# Designing a nanobody against D-aminoacyl-tRNA deacylase

A methionine at the start of a strand, its backbone available for pairing, marks this site on D-aminoacyl-tRNA deacylase from Streptococcus agalactiae serotype III. All structures and outcomes here are computed, not measured.

Target sequence: MKIIIQRVNQASVSIEDDVVGSIEKGLVLLVGIAPEDTTEDIAYAVRKITSMRIFSDDEGKMNLSIQDIKGSVLSISQFTLFADTKKGNRPAFTGAADPVKANQFYDIFNQELANHVSVETGQFGADMQVSLINDGPVTIVLDTKNK

Starting nanobody: QVQLQESGGGLVQAGGSLRLSCAASGRTEDIANTGWYRQAPGKEREFVATIFSGGGTYYADSVKGRFTISRDNAKNTVYLQMNSLKPEDTAVYYCAAFTVTIEPGEETTITFKNYWGQGTQVTVSS

Numbering is sequential along each chain, not an antibody scheme. Initially, the nanobody's third binding loop, CDR3, lies along that strand: Thr108, Ile110 and Phe112 form backbone hydrogen bonds with target Leu132, Val130 and Met128, respectively. Each round makes swaps in the best nanobody so far, called the template.

Round 1. The swaps are alanine 32 to glutamate in CDR1, with glutamate 107 to isoleucine and threonine 109 to isoleucine in CDR3. Ala32 has no stable contact, Glu107 lies against target Ser131 and Ile133, and Thr109 against target Gln129. The predicted affinity exceeds that of the starting design, and this becomes the template. Glu32 reaches target Leu81, Ile109 keeps the same partner, and Ile107 only grazes the strand. Removing a charge beside target Ile133 may help.

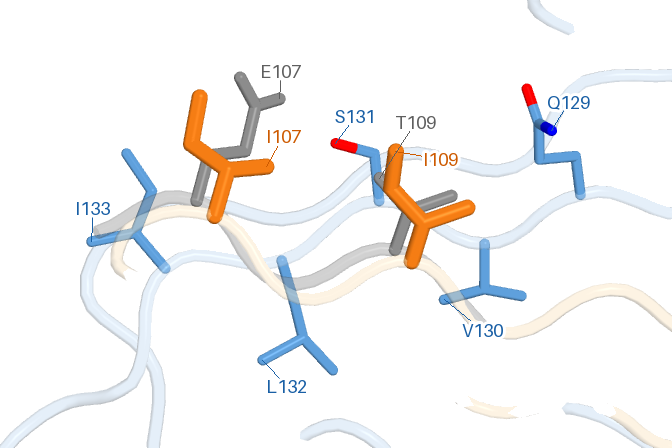
Glutamate 107 to isoleucine and threonine 109 to isoleucine, with old side chains gray, new ones orange and target Gln129 to Ile133 blue. Throughout, dashed lines are the polar contacts of just the one model drawn; a bond that most other predictions lack is treated as absent in the text.

Round 2. Glutamate 32 to valine and isoleucine 109 to phenylalanine replace residues touching target Leu81 and Gln129, respectively. If the binder takes on both, its engagement will likely be impaired. Phe109 adds target Ser131, but the pose moves and Phe112 loses its packing against target Met128 and Val130, which may outweigh that gain.

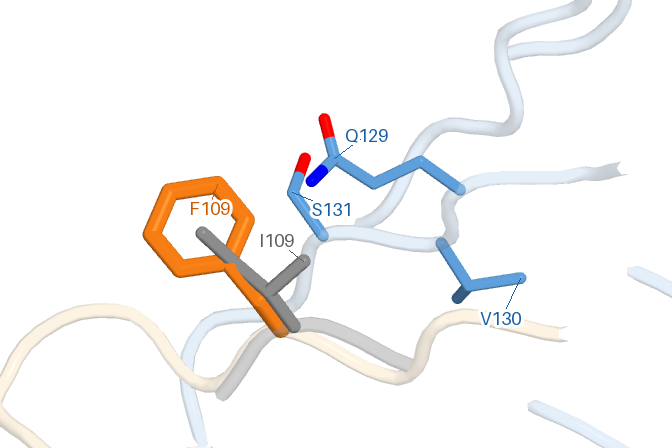
Isoleucine 109 to phenylalanine, beside target Gln129, Val130 and Ser131.

Round 3. Tyrosine 58 to tryptophan in CDR2 accompanies valine 100 to methionine and threonine 108 to serine in CDR3. Tyr58 rests on target Gly95 and Ala96, Val100 brushes target Gln78 and Leu81, and Thr108 bonds to target Leu132 and Asn134. The set is likely neutral for binding, so the template stays. In a shifted pose, Trp58 meets target Pro35, Phe93 and Ala97. Ser108 keeps threonine's contacts, suggesting the methyl group is dispensable.

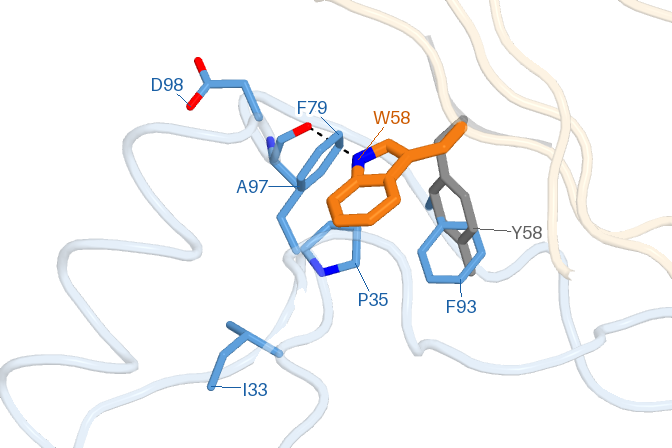
Tyrosine 58 to tryptophan near target Pro35, Phe93 and Ala97, with the old binder overlaid on the new pose.

Round 4. Glutamate 32 to tyrosine and valine 100 to tryptophan enlarge residues that both lie near target Leu81. The predicted affinity trails far behind the template's. No reliable bound arrangement emerges, so contacts cannot explain the loss, though two large rings may crowd this area.

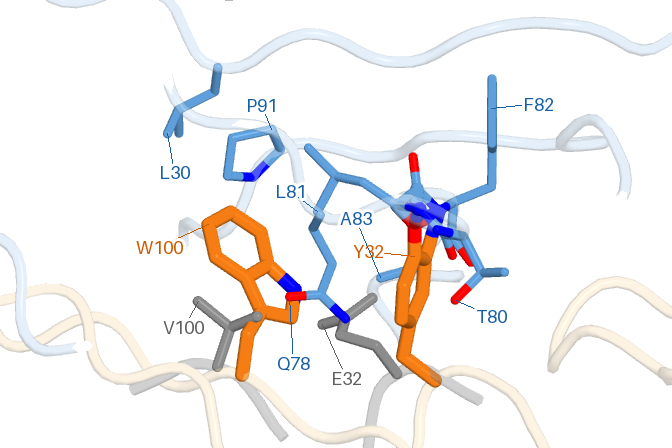
Glutamate 32 to tyrosine and valine 100 to tryptophan, with target Gln78, Thr80 and Leu81.

Round 5. Phenylalanine 98 to leucine and phenylalanine 112 to leucine remove CDR3 rings. Both touch target Gln78, and Phe112 also meets target Ile76, Met128 and Val130. With these swaps, engagement will likely be preserved, and the template stands. Both leucines still reach target Gln78, and Leu112 keeps target Ile76 and its backbone bond, so neither ring appears essential.

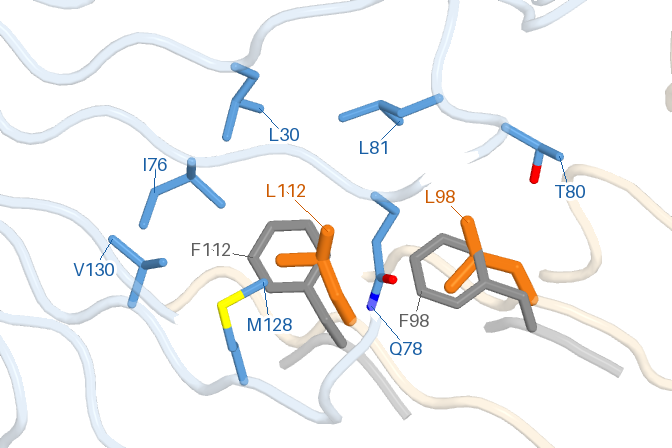
Phenylalanine 98 to leucine and phenylalanine 112 to leucine, near target Ile76, Gln78 and Met128.

Round 6. Glutamate 32 to isoleucine comes with glycine 54 to leucine in CDR2. Glu32 leans on target Leu81, while Gly54 skims target Thr94. The pair is likely neutral for binding and is not kept. Ile32 meets target Phe93, and Leu54 target Ala92 and Thr94, but binder Asn114 loses hydrogen bonds to target Gly125 and Asp127, perhaps cancelling the added packing.

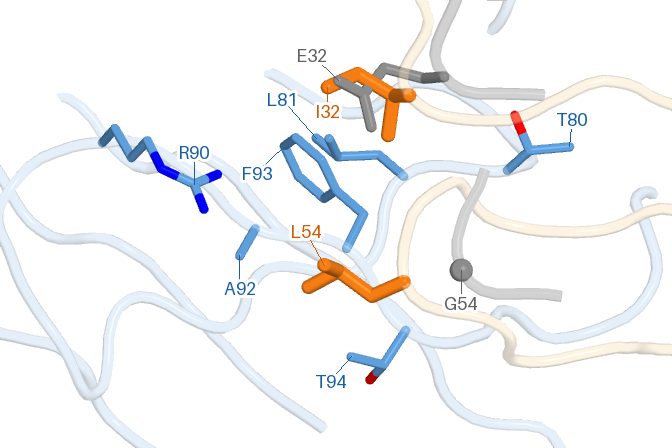
Glycine 54 to leucine and glutamate 32 to isoleucine, near target Ala92, Phe93 and Thr94.

Round 7. The swaps are phenylalanine 52 to leucine, at a CDR2 contact with target Ala96, and phenylalanine 112 to histidine, against target Ile76, Gln78, Met128 and Val130. The modelled affinity trails the template's. Leu52 meets target Phe93 and Thr94. His112 hydrogen-bonds to target Gln78 but leaves target Ile76 and Val130, and a polar ring plausibly suits this greasy patch poorly.

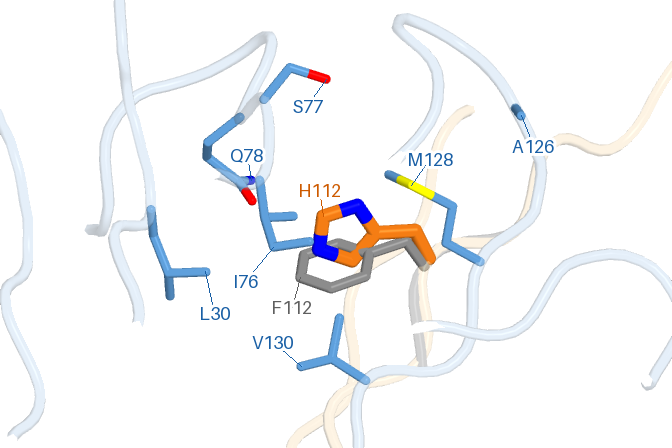
Phenylalanine 112 to histidine, among target Ile76, Gln78, Met128 and Val130.

Round 8. This round combines glutamate 32 to methionine, asparagine 33 to tryptophan and isoleucine 110 to phenylalanine. Glu32 touches target Leu81, its CDR1 neighbour Asn33 grazes target Phe79, and Ile110 pairs with target Val130. If the binder takes on all three, engagement will likely be severely impaired. Yet Met32 finds target Thr80 and Phe82, Trp33 target Phe79, and Phe110 target Val130 and Leu132. Although Phe98 leaves target Gln78, the contacts do not explain so large a drop.

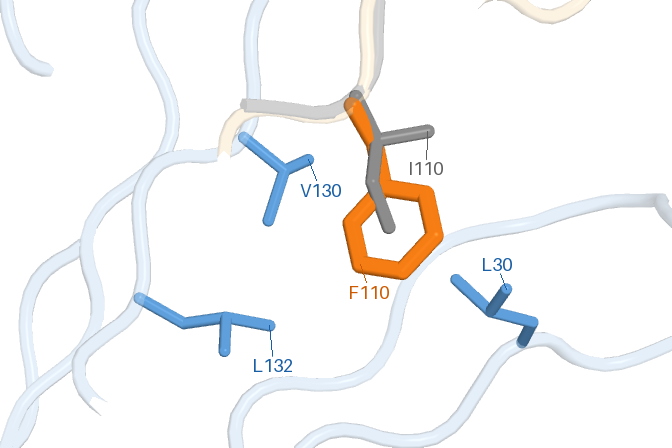
Isoleucine 110 to phenylalanine, beside target Leu30, Val130 and Leu132.

Round 9. Glutamate 32 to alanine and isoleucine 109 to threonine restore starting residues where the template touches target Leu81 and Gln129. The reversal is likely neutral for binding, and the template stays. Ala32 meets target Phe93, and Thr109 holds target Gln129. Only Ile107 separates this variant from the start, so it appears to carry the first round's gain.

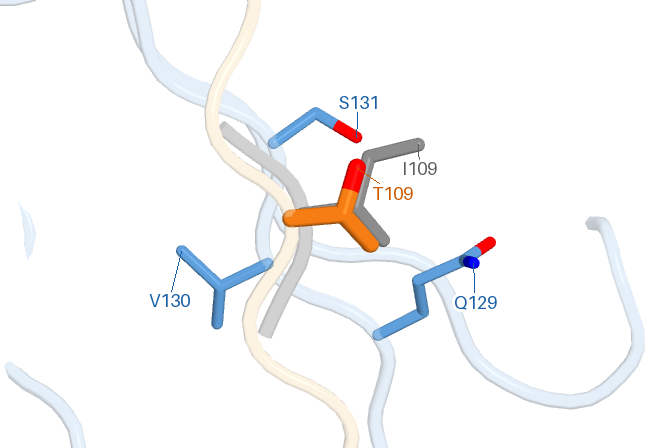
Isoleucine 109 to threonine, beside target Gln129, Val130 and Ser131.

Round 10. Phenylalanine 52 to leucine and phenylalanine 98 to arginine replace rings resting on target Ala96 and Gln78, respectively. The computed affinity exceeds the template's, and both swaps are carried forward. Leu52 only skims target Gly95 and Ala96, while Arg98 hydrogen-bonds to the backbone of target Gly125 and Ala126. Arginine's donor groups suit a loop's exposed carbonyls, a plausible reason, although neither swap is tested alone.

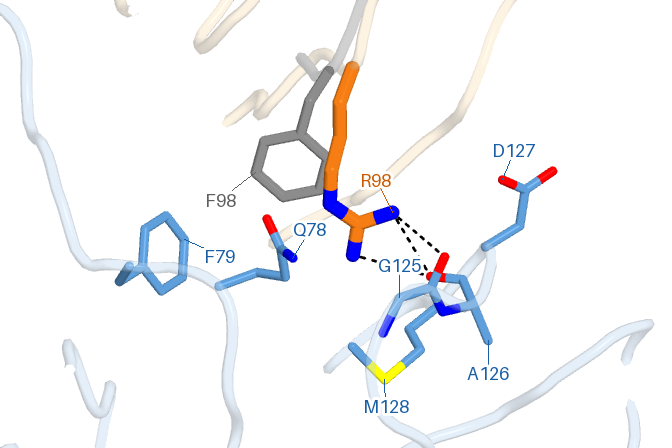
Phenylalanine 98 to arginine, near target Gln78, Gly125 and Ala126.

Round 11. Serine 53 to arginine, at a CDR2 position with no lasting contact, joins isoleucine 109 to threonine, against target Gln129. With both, engagement will likely be preserved, and neither is kept. The pose moves, but Arg53 finds no partner and Thr109 keeps the existing one, consistent with little change.

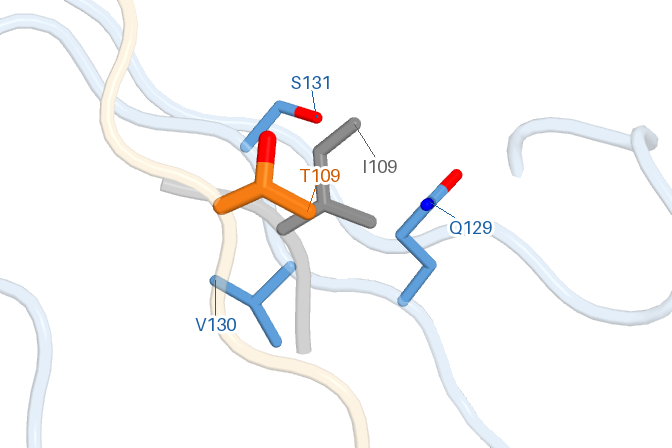
Isoleucine 109 to threonine, along target Gln129 to Ser131.

Round 12. Isoleucine 102 to lysine and threonine 108 to aspartate put charges into CDR3. Ile102 has no regular partner, while Thr108 bonds to target Leu132 and Asn134. Relative to the template, the pair is likely neutral for binding and is set aside. In an altered pose, Lys102 brushes target Gln6 and Asp108 retains threonine's contacts, suggesting that various small polar residues can serve.

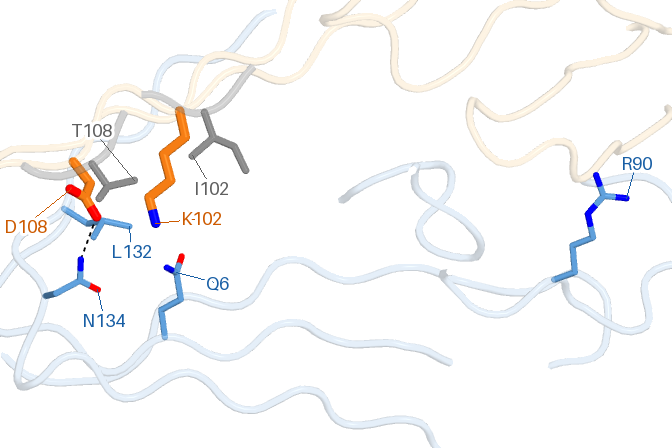
Threonine 108 to aspartate and isoleucine 102 to lysine, with target Gln6, Leu132 and Asn134.

Round 13. Serine 53 to arginine now accompanies isoleucine 107 to valine. Ser53 is unengaged, and Ile107 lightly touches target Ser131, Leu132 and Ile133. The expected affinity roughly equals that of the template, which stays. Despite a change of pose, Arg53 remains free and Val107 makes the same light contacts, so the extra carbon seems unimportant.

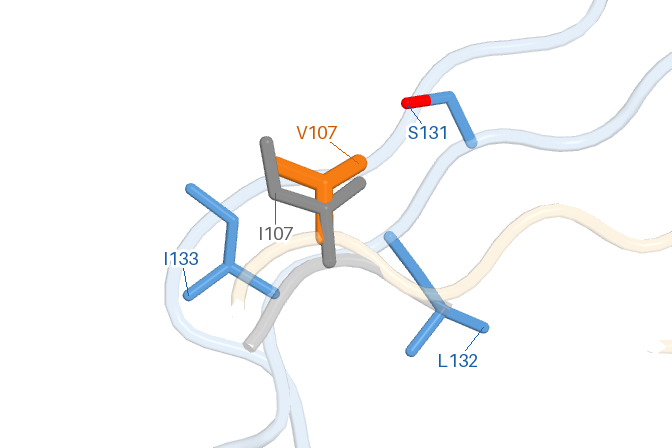
Isoleucine 107 to valine, beside target Ser131, Leu132 and Ile133.

Round 14. The CDR3 swaps are glutamate 106 to threonine and lysine 113 to arginine. Glu106 skims target Leu132 to Asn134, and Lys113 lies against target Asp127. If the binder takes them on, engagement will likely be preserved, so the template is unchanged. Thr106 stays peripheral, and Arg113 keeps a positive charge beside the target's aspartate, probably an equivalent arrangement.

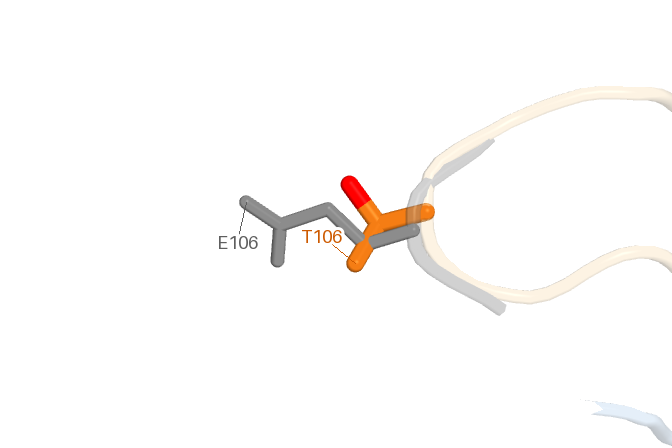
Glutamate 106 to threonine, with no target residue near enough to draw.

Round 15. Leucine 52 to tyrosine and glutamate 106 to glycine alter residues that graze target Gly95 and Ala96, and target Leu132 to Asn134, respectively. The pair is likely neutral for binding and is not adopted. Gly106 remains marginal, while Tyr52 settles against target Phe79, Thr80, Phe93 and Ala96. The contacts do not explain why this broader packing brings no gain.

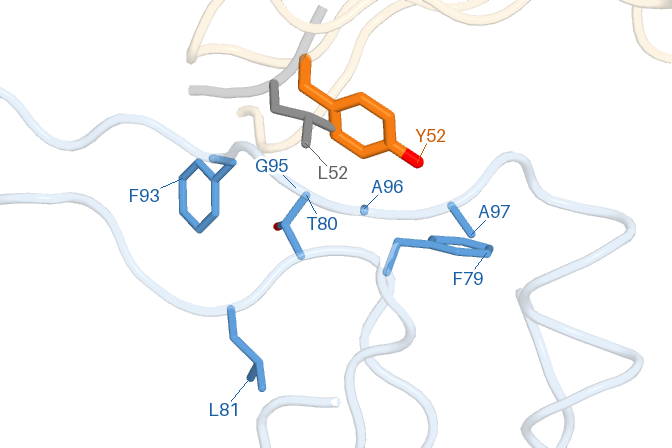
Leucine 52 to tyrosine, among target Phe79, Thr80, Phe93 and Ala96.

Round 16. Asparagine 33 to valine changes a residue now without a stable contact, and isoleucine 109 to threonine one touching target Gln129. The predicted affinity slightly exceeds the template's, and both are carried forward. Val33 is also unengaged and Thr109 keeps the same partner, so contacts offer no explanation. Thr109 appears in earlier neutral pairs, which tentatively points to Val33.

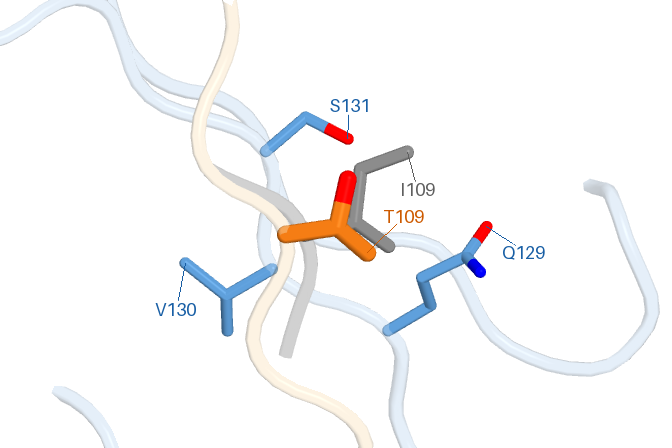
Isoleucine 109 to threonine, next to target Gln129, Val130 and Ser131.

Round 17. Isoleucine 107 to alanine trims a light contact with target Ser131 to Ile133, and threonine 109 to methionine lengthens the residue on target Gln129. With these swaps, engagement will likely be preserved, and the template holds. The binder repositions, Ala107 still grazes the strand, and Met109 adds target Ser131. Position 107 seems not to need bulk.

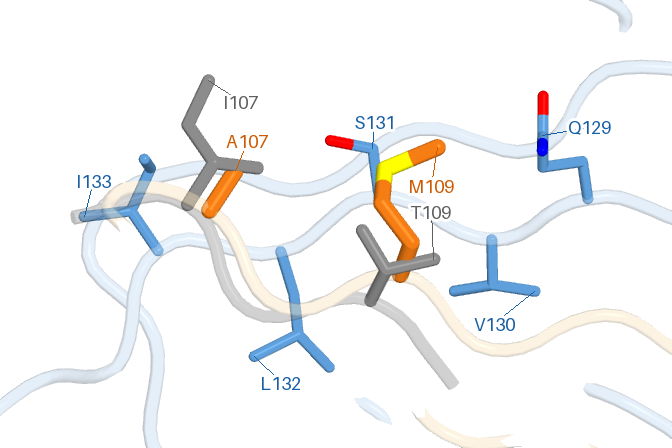
Threonine 109 to methionine and isoleucine 107 to alanine, along target Gln129 to Ile133.

Round 18. Valine 33 to asparagine comes with arginine 98 to leucine. Val33 has no steady partner, while Arg98 bonds to the backbone of target Ala126. Relative to the template, the pair is likely detrimental to binding. The pose changes, Asn33 bonds to the backbone of target Gly95, and Leu98 rests on target Gln78 and Phe79. Losing arginine's bond may be responsible, though Thr108 also loses its bond to target Asn134 and removing Val33 could contribute.

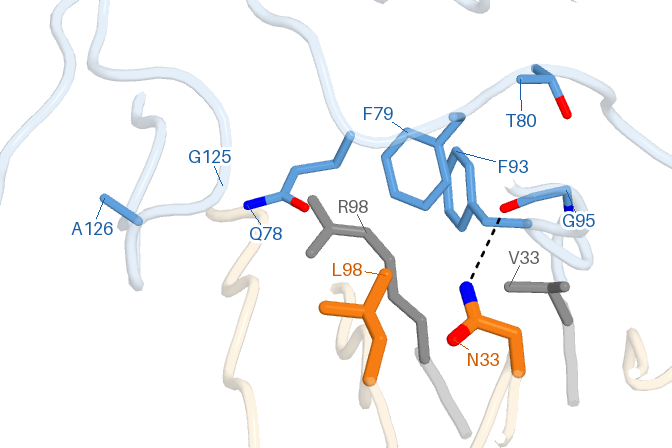
Arginine 98 to leucine and valine 33 to asparagine, with target Gln78, Phe79, Gly95 and Ala126.

Round 19. Valine 33 to leucine enlarges an unengaged residue, and glutamate 106 to threonine changes one brushing target Leu132 and Ile133. The modelled affinity about equals that of the template, which is retained. Thr106 stays peripheral, and in a shifted pose Leu33 reaches target Phe79 while Lys113 leaves target Asp127, possibly an even trade.

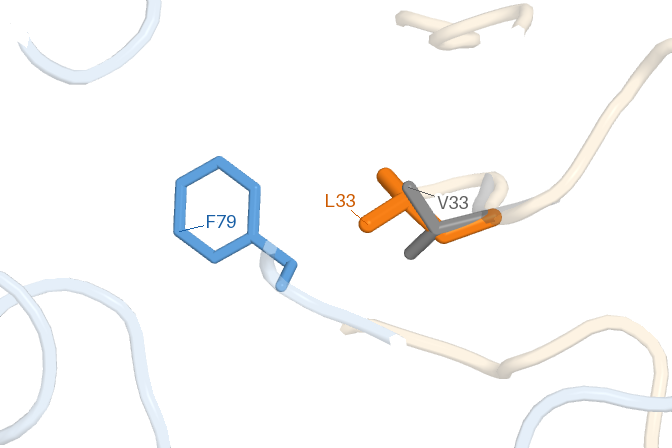
Valine 33 to leucine beside target Phe79, with the old binder overlaid on the new pose.

The best design overall comes from round 16. It carries alanine 32 to glutamate, asparagine 33 to valine, phenylalanine 52 to leucine, phenylalanine 98 to arginine and glutamate 107 to isoleucine. It is predicted to bind far better than the start, with moderate confidence in the modelled interface.

Final nanobody: QVQLQESGGGLVQAGGSLRLSCAASGRTEDIEVTGWYRQAPGKEREFVATILSGGGTYYADSVKGRFTISRDNAKNTVYLQMNSLKPEDTAVYYCAARTVTIEPGEITTITFKNYWGQGTQVTVSS

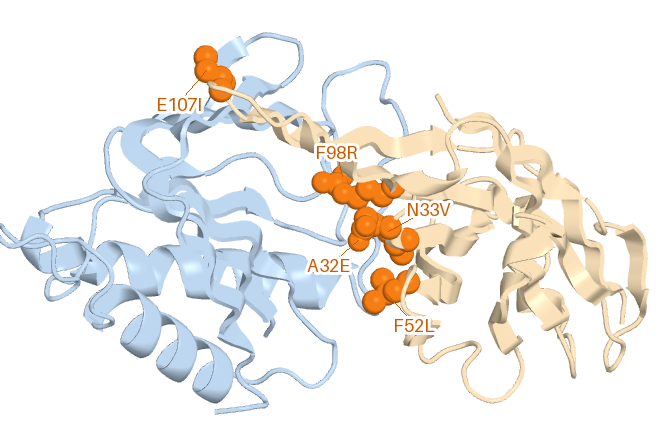
The final complex, with the target pale blue, the binder pale orange and side chains that differ from the start as orange spheres.

The predictions favor a binder whose CDR3 pairs with the target's strand through the backbones of positions 108, 110 and 112. They prefer a small polar side chain at 108, near target Asn134, and a hydrophobic one, phenylalanine or leucine, at 112, against target Ile76. Position 107 does better uncharged than as glutamate, with little regard to size. At the target's Gly125 to Asp127 loop, the favored design uses hydrogen bonds from Arg98 and Asn114, with a positive residue at 113. Framework Phe47 and CDR2 Tyr58 add packing against target Pro99 and Pro35, respectively.

The predictions disfavor combinations that put histidine at 112, replace Arg98 with leucine, or add large rings at 32, 33, 100, 109 or 110, although none of these swaps is tested alone. Extra packing around target Phe79 and Phe93 brings no clear predicted gain, so it is a poor reason to disturb CDR3's hold on the strand and adjoining loop.